# Side-chain swaps in a minibinder against a cupin

The target was a cupin from Nocardioidaceae.

Target sequence: MHIHREDESQTVYGGNFVGEVHLEMLDEAEDESKPDIARVSFEGAAVTHWHSHPGGQRLLILDGRARVGTESDGELQLEPGSFVYTPPGERHYHGSAQDGGCTMLAVTWGTTDWEDQTPPTIDTELDHHHNATTRSTK

Starting binder: NRSRLRSRERMEELLEELERLAERIERAESDEEKYDLLEELLDVADEEGFGIDVDEVDSEGDTVEEYVLKLARYSIRNVKFQMKM

Predicted starting complex, target first:
Amino acid sequence: MHIHREDESQTVYGGNFVGEVHLEMLDEAEDESKPDIARVSFEGAAVTHWHSHPGGQRLLILDGRARVGTESDGELQLEPGSFVYTPPGERHYHGSAQDGGCTMLAVTWGTTDWEDQTPPTIDTELDHHHNATTRSTK
Amino acid sequence: NRSRLRSRERMEELLEELERLAERIERAESDEEKYDLLEELLDVADEEGFGIDVDEVDSEGDTVEEYVLKLARYSIRNVKFQMKM
Repeated sequence: MHIHREDESQTVYGGNFVGEVHLEMLDEAEDESKPDIARVSFEGAAVTHWHSHPGGQRLLILDGRARVGTESDGELQLEPGSFVYTPPGERHYHGSAQDGGCTMLAVTWGTTDWEDQTPPTIDTELDHHHNATTRSTK
Repeated sequence: NRSRLRSRERMEELLEELERLAERIERAESDEEKYDLLEELLDVADEEGFGIDVDEVDSEGDTVEEYVLKLARYSIRNVKFQMKM
């Protein structure tokens, strides 16, 4: 049995993230059949770029309000306790849905395929509300 | 797709270069050379968009060698973590 105690998180700036993110690697894969497990804290409205995972990814929302987006489903907001599975090869992004941040447990298989493309702004949520209102009033 | 392979290859090549610079830091005999190599390591990472906040690394009680290697490892870890996310 191994216990992860008093770990050093690493602040990440730029690269494959928009805004400030703190990464804490809880368990590192020995090979591609095993996942990397991280606690990820998105400060403010921080978010990942679009990306995909060769072996897929699982997310558990631990704190704050998250947003997760795919091409087919669009963006969804998620509360703590929500569980997300992105299958192998599915392009997606995830991060904070609010200026107050969010924290996730991320379980990821394989080396991530990052894109330079940034996700939609938070204003995408207002566009969704606007579209629904338009249908209702017409 | 070629864009995906190129991005992964870019991060792998960056990681290799940072590791080589860290090895040179370990072998350097003077503090001045260690700091010069660290500056090169951090500049290489920052040029690719993988900069770090050096103020997050506590230097109290460290020798120059210990502190320089902490920063080099912190920069390398940033790239590795992003590859695993």

Every verdict on binding came from a predicted interface score, and the structures too were computed rather than measured.

1. Glu12Arg/Gln82Asn altered the starting binder, the initial reference. Glu12 had no steady partner; Gln82 lay against target Val12 and Phe17 and hydrogen-bonded to Asn16 and Trp114. The pair was superior by the score and became the reference. Arg12 formed a salt bridge with target Glu32, while the shorter Asn82 still bonded to Asn16 and Trp114 and added the Tyr13 backbone. Either swap could explain the gain.

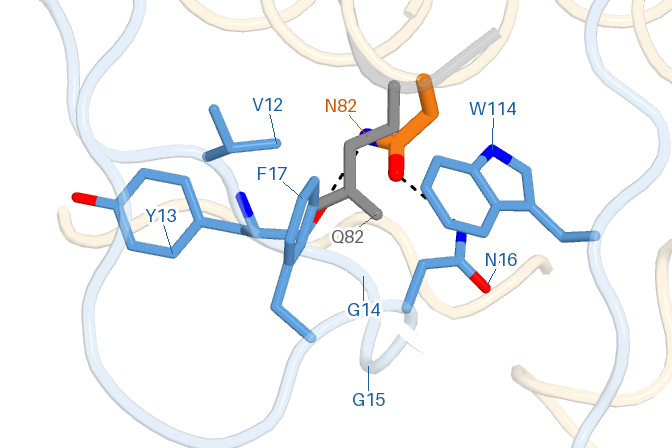
Gln82Asn near target Tyr13, Asn16 and Trp114, with the old side chain gray, the new one orange and target residues blue. Each close-up shows one of several predicted models, with close polar atoms joined by dashes; the description keeps to bonds found in a majority of the models.

2. Tyr74Met/Asn82Gln replaced a ring touching target Gln10 and Tyr13 and the amide bonded to the Tyr13 backbone. The result was inferior by the score. Met74 only grazed target Gln10, and Gln82 resumed its earlier contacts. Both positions let go of target Tyr13, a plausible cause.

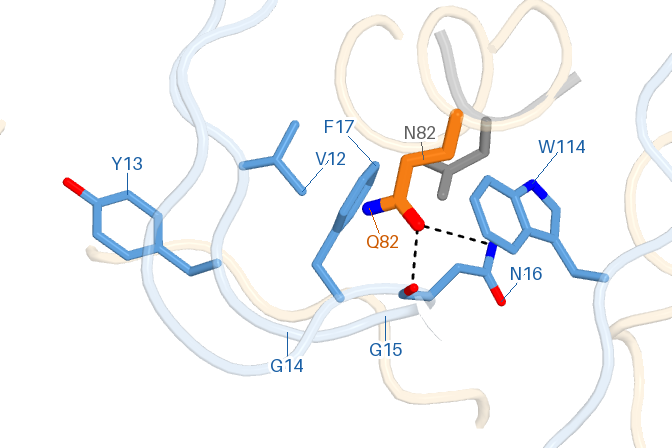
Asn82Gln beside target Tyr13, Asn16 and Phe17.

3. Met85Leu changed the binder's terminal residue, which nestled among target Phe17, Leu23, Val40 and Phe42. By the score, leucine was inferior. It reached target Trp114 but lost Phe42 and a backbone hydrogen bond to Gln57. This hydrophobic pocket probably suited the longer, flexible methionine better than a branched chain.

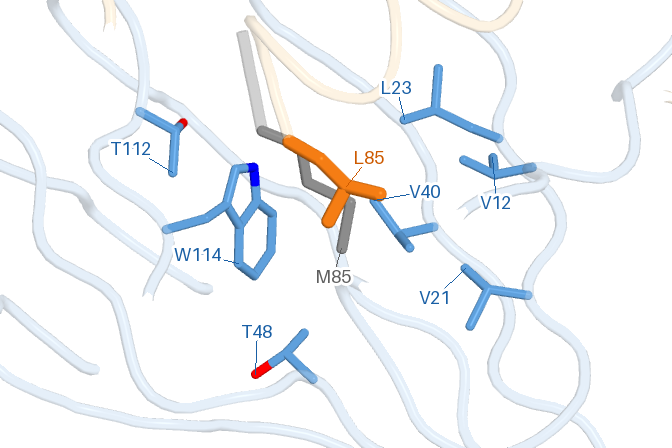
Met85Leu among target Leu23, Val40 and Trp114.

4. Phe50Tyr added a hydroxyl to a binder loop ring resting on target Gly14. The swap was superior by the score and was carried forward. Tyr50 kept that contact and hydrogen-bonded to target Asn16, the likely benefit. The binder's first helix also gained packing against target Thr112, Asp113 and Trp114.

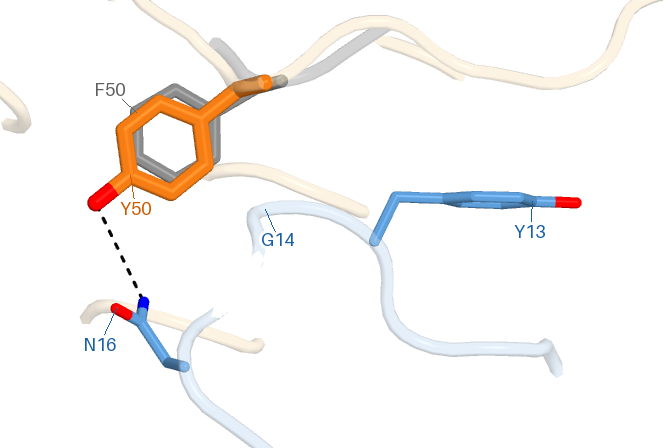
Phe50Tyr beside target Gly14 and Asn16.

5. Ser7Leu/Asn78Asp replaced a first-helix serine bonded to target Asp113 and Trp114, and a third-helix asparagine that lay against Tyr13 and bonded to its backbone. This trial was far inferior by the score. Leu7 lost the serine's bonds, while Asp78 kept the asparagine's contacts. The missing hydroxyl, or a charge placed against the target backbone, may have been responsible.

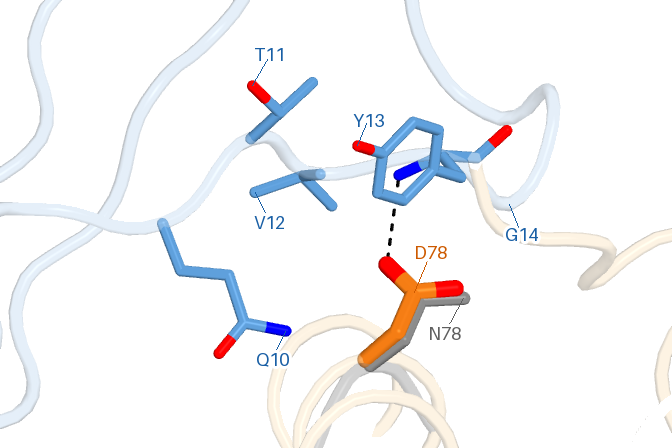
Asn78Asp along target Gln10 to Gly14.

6. Met11Gln/Lys84Arg exchanged a methionine touching target Trp114 and a lysine salt-bridged to Glu28 and Asp36. The design proved inferior by the score. Gln11 traded its packing for a bond to the target's Thr112 backbone, and Arg84 bridged only to Glu28. Lost hydrophobic contact and poorer charge pairing were both possible costs.

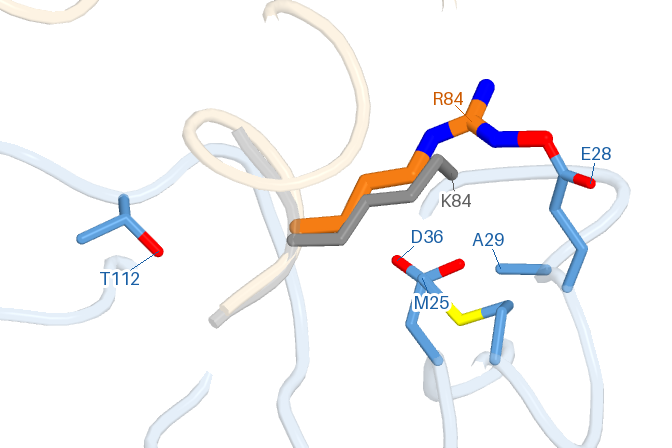
Lys84Arg near target Met25, Glu28 and Asp36.

7. Asp53Trp/Asn78Leu put hydrophobic side chains in place of polar ones that both touched target Tyr13. By the score it was far inferior. The binder could not be placed reliably, so no contacts explained the result, although leucine cannot supply asparagine's side-chain hydrogen bond.

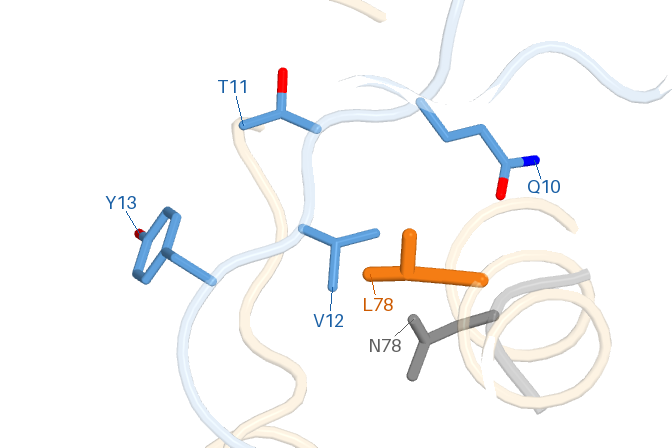
Asn78Leu near target Gln10 and Tyr13.

8. Leu5Arg/Phe81Asn changed a leucine with no lasting target contact and a ring spanning target Gln10, Val12, Leu23 and Met25. Superior by the score, this design became the reference. Arg5 found no steady partner and Asn81 touched only target Leu23, but binder Arg77 gained a salt bridge to target Glu28. Removing the ring may have let the third helix settle, though neither swap was tested alone.

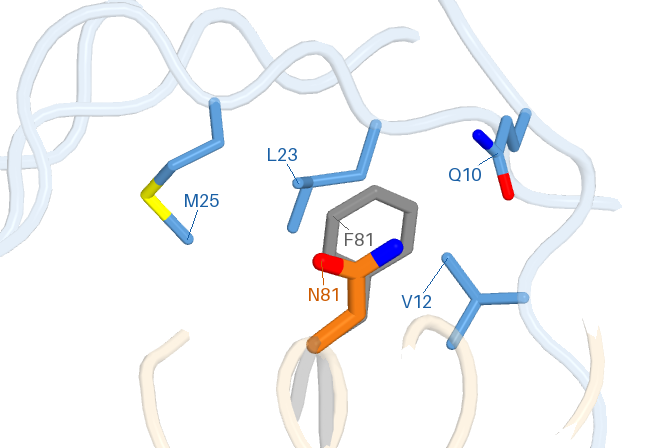
Phe81Asn facing target Gln10, Val12, Leu23 and Met25.

9. Tyr50Phe/Asn81Phe restored phenylalanines where tyrosine had bonded to target Asn16 and asparagine had touched Leu23. The reversal was far inferior by the score. Phe81 recovered its broad packing, but the bond to target Asn16 vanished and the binder's first helix lost contacts with target Thr111 and Trp114. The extra hydrophobic contact apparently did not compensate.

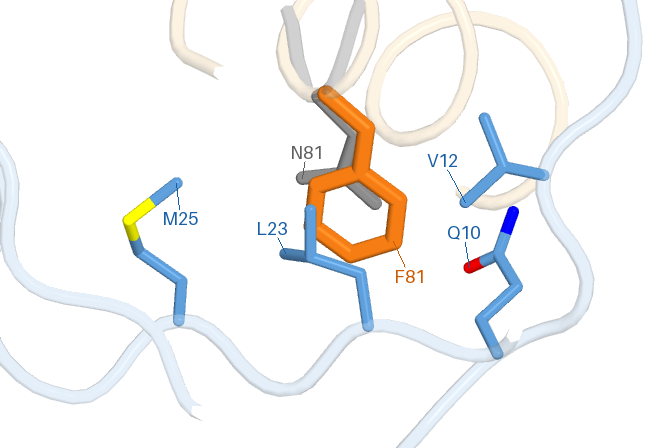
Asn81Phe facing target Gln10, Val12, Leu23 and Met25.

10. Arg4Ile/Met83Arg replaced an arginine without a steady partner and a methionine that leaned on target Thr111 and paired backbones with Thr112. The outcome was far inferior by the score. Ile4 reached target Asp113 and Arg83 bridged to Glu28, but binder Ser7 and Met11 lost contacts with target Trp114, and the Glu32 bridge broke. Those losses may have outweighed the additions.

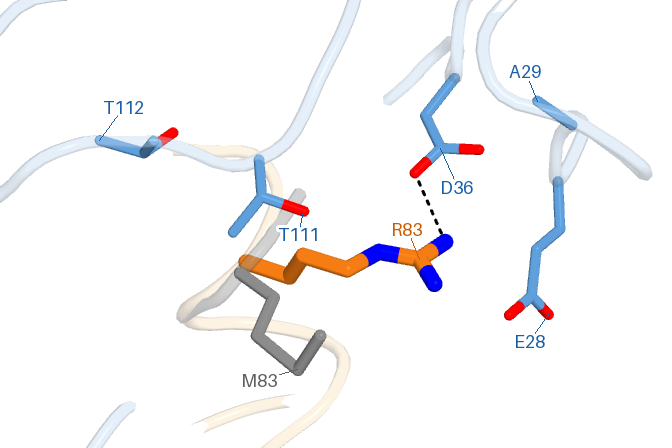
Met83Arg near target Glu28, Thr111 and Thr112.

11. Tyr74Phe removed the hydroxyl from a residue that lay against target Gln10 and Tyr13 and hydrogen-bonded to the latter. The two designs were about level by the score, and the reference stayed. Phe74 kept the packing, suggesting that the ring mattered more than its hydroxyl.

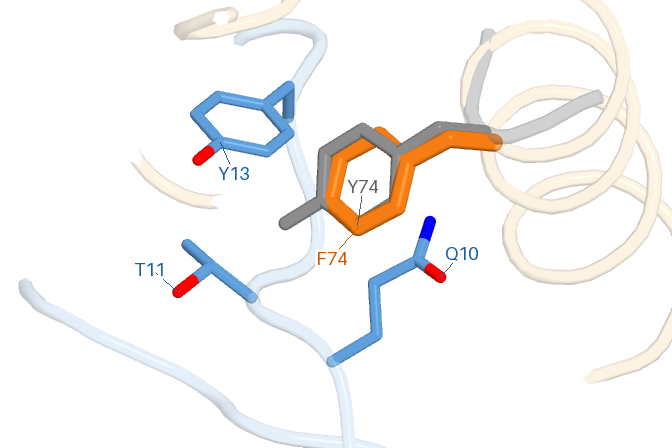
Tyr74Phe beside target Gln10 and Tyr13.

12. Arg4Ala/Asn78Ala trimmed the unpartnered arginine and the asparagine bonded to target Tyr13. This pair was far inferior by the score. The binder shifted, with Ala4 pairing backbones with target Asp116 and Ala78 touching Gln10, while binder Arg12 lost its partners. Losing the bond to target Tyr13 may have allowed the slip.

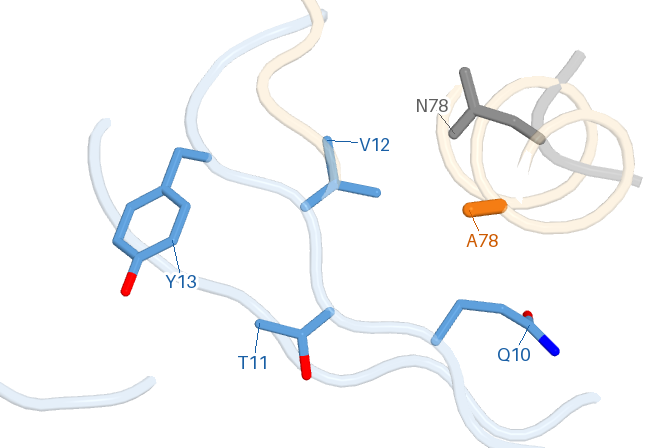
Asn78Ala along target Gln10 to Tyr13.

13. Gly51Asn/Met83Arg altered a loop glycine that brushed target Tyr13 and the methionine on Thr111. By the score, the variant was inferior. Both positions kept similar contacts, but binder Arg12 lost target Glu32 and Thr111, and binder Tyr50 lost its bond to target Asn16. The cost was perhaps indirect.

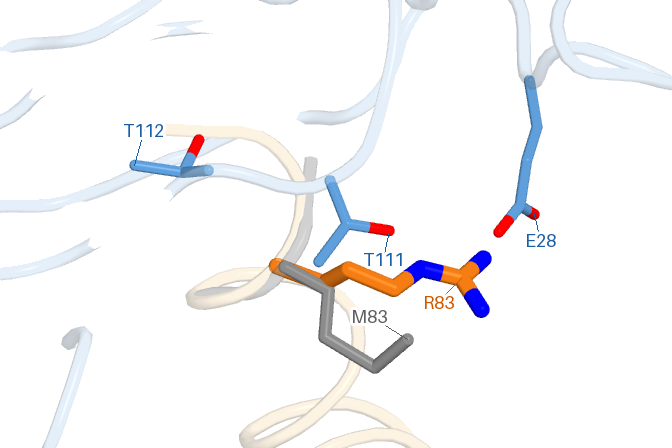
Met83Arg beside target Glu28, Thr111 and Thr112.

14. Arg5Lys/Asn78Arg changed a residue with no steady target contact and the asparagine holding target Tyr13. It came out far inferior by the score. Lys5 only skimmed target Asp113, while Arg78 bonded to Gln10 and Thr11 instead of Tyr13. Binder Ile52 and Asp53 also left that tyrosine, suggesting that the long arginine disturbed the fit around it.

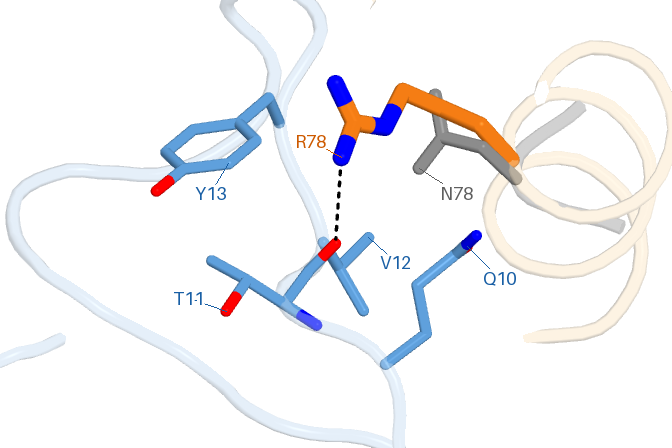
Asn78Arg near target Gln10, Thr11 and Tyr13.

15. Asp53Tyr/Asn82Gln enlarged an aspartate touching target Tyr13 and the asparagine bonded to Tyr13, Asn16 and Trp114. The combination was far inferior by the score. Tyr53 added contacts with target Thr11 and Glu20, but binder Arg12 lost its partners. As in trial 2, Gln82 missed the target's Tyr13 backbone, perhaps because it was too long.

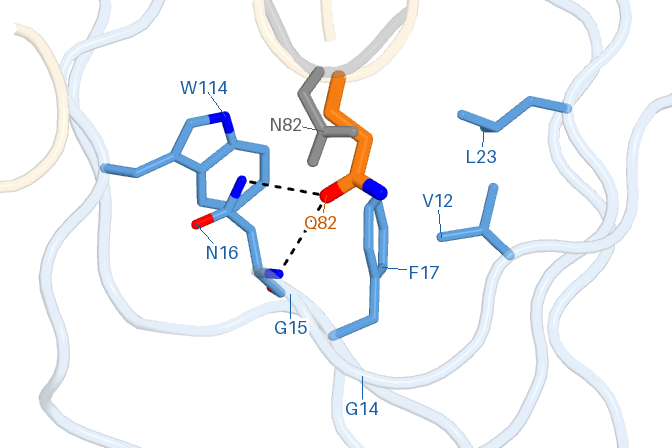
Asn82Gln among target Asn16, Phe17 and Trp114.

16. Asn82Tyr/Lys84His put rings in place of that same asparagine and the lysine bridging target Glu28 and Asp36. By the score, this was far inferior. Tyr82 packed widely but no longer bonded to target Asn16, and His84 made hydrogen bonds in place of salt bridges. Crowding or histidine's largely neutral state could account for the drop.

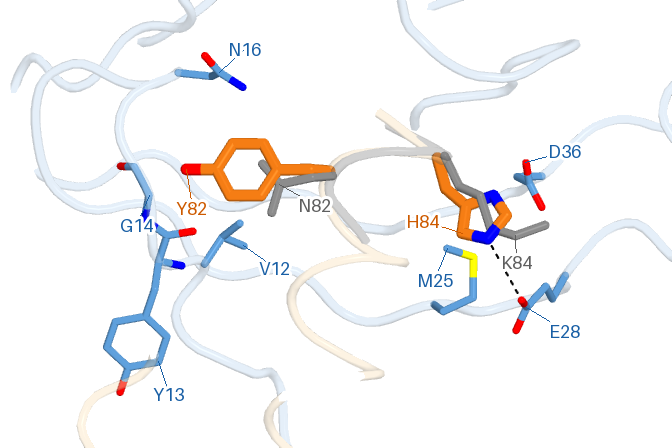
Asn82Tyr/Lys84His near target Tyr13, Asn16, Glu28 and Asp36.

17. Asn78Gln lengthened the amide bonded to target Tyr13 by one methylene. This lone swap was far inferior by the score. Gln78 bonded to the target's Thr11 backbone instead, and binder Arg12 lost target Glu32 and Thr111. Together with the other swaps here, this suggested that both asparagine's reach and its neutral amide mattered.

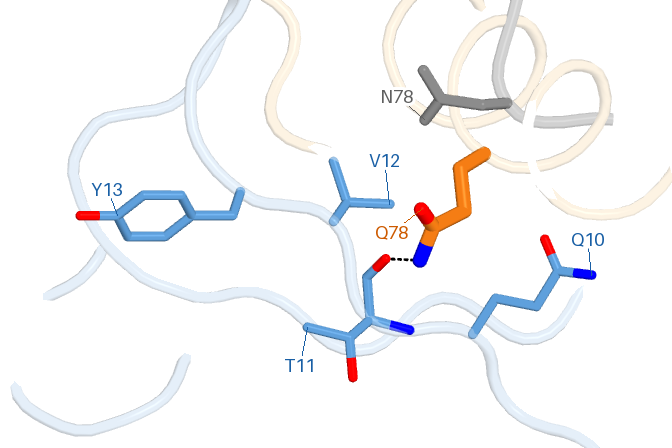
Asn78Gln beside target Gln10, Thr11 and Tyr13.

The best design came from trial 8. It carried Leu5Arg/Glu12Arg/Phe50Tyr/Phe81Asn/Gln82Asn and was far superior to the start by the score, with a confidently predicted interface.

Final binder: NRSRRRSRERMRELLEELERLAERIERAESDEEKYDLLEELLDVADEEGYGIDVDEVDSEGDTVEEYVLKLARYSIRNVKNNMKM

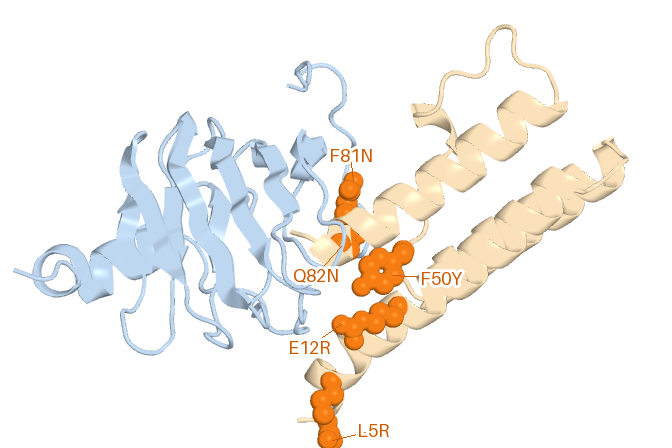
The final complex, with the target pale blue, the binder pale orange and side chains that differ from the start as orange spheres.

The predictions favored short, neutral amides at binder positions 78 and 82, both bonded to the target's Tyr13 backbone, with a tyrosine at 50 reaching target Asn16 and an aromatic ring at 74. At the binder's tail they preferred methionine to leucine at 85, in the hydrophobic pocket, and lysine at 84, between target Glu28 and Asp36. They also favored designs with binder Ser7 and Met11 against target Trp114, binder Arg12 paired with target Glu32, a small polar residue at 81 and methionine at 83. Only positions 50, 74, 78 and 85 were tested singly, so the other preferences were less certain.

The predictions disfavored every design that replaced binder Asn78, enlarged Asn82 or put arginine at 83. Added bulk and new contacts generally did not pay when they displaced the existing hydrogen bonds and salt bridges.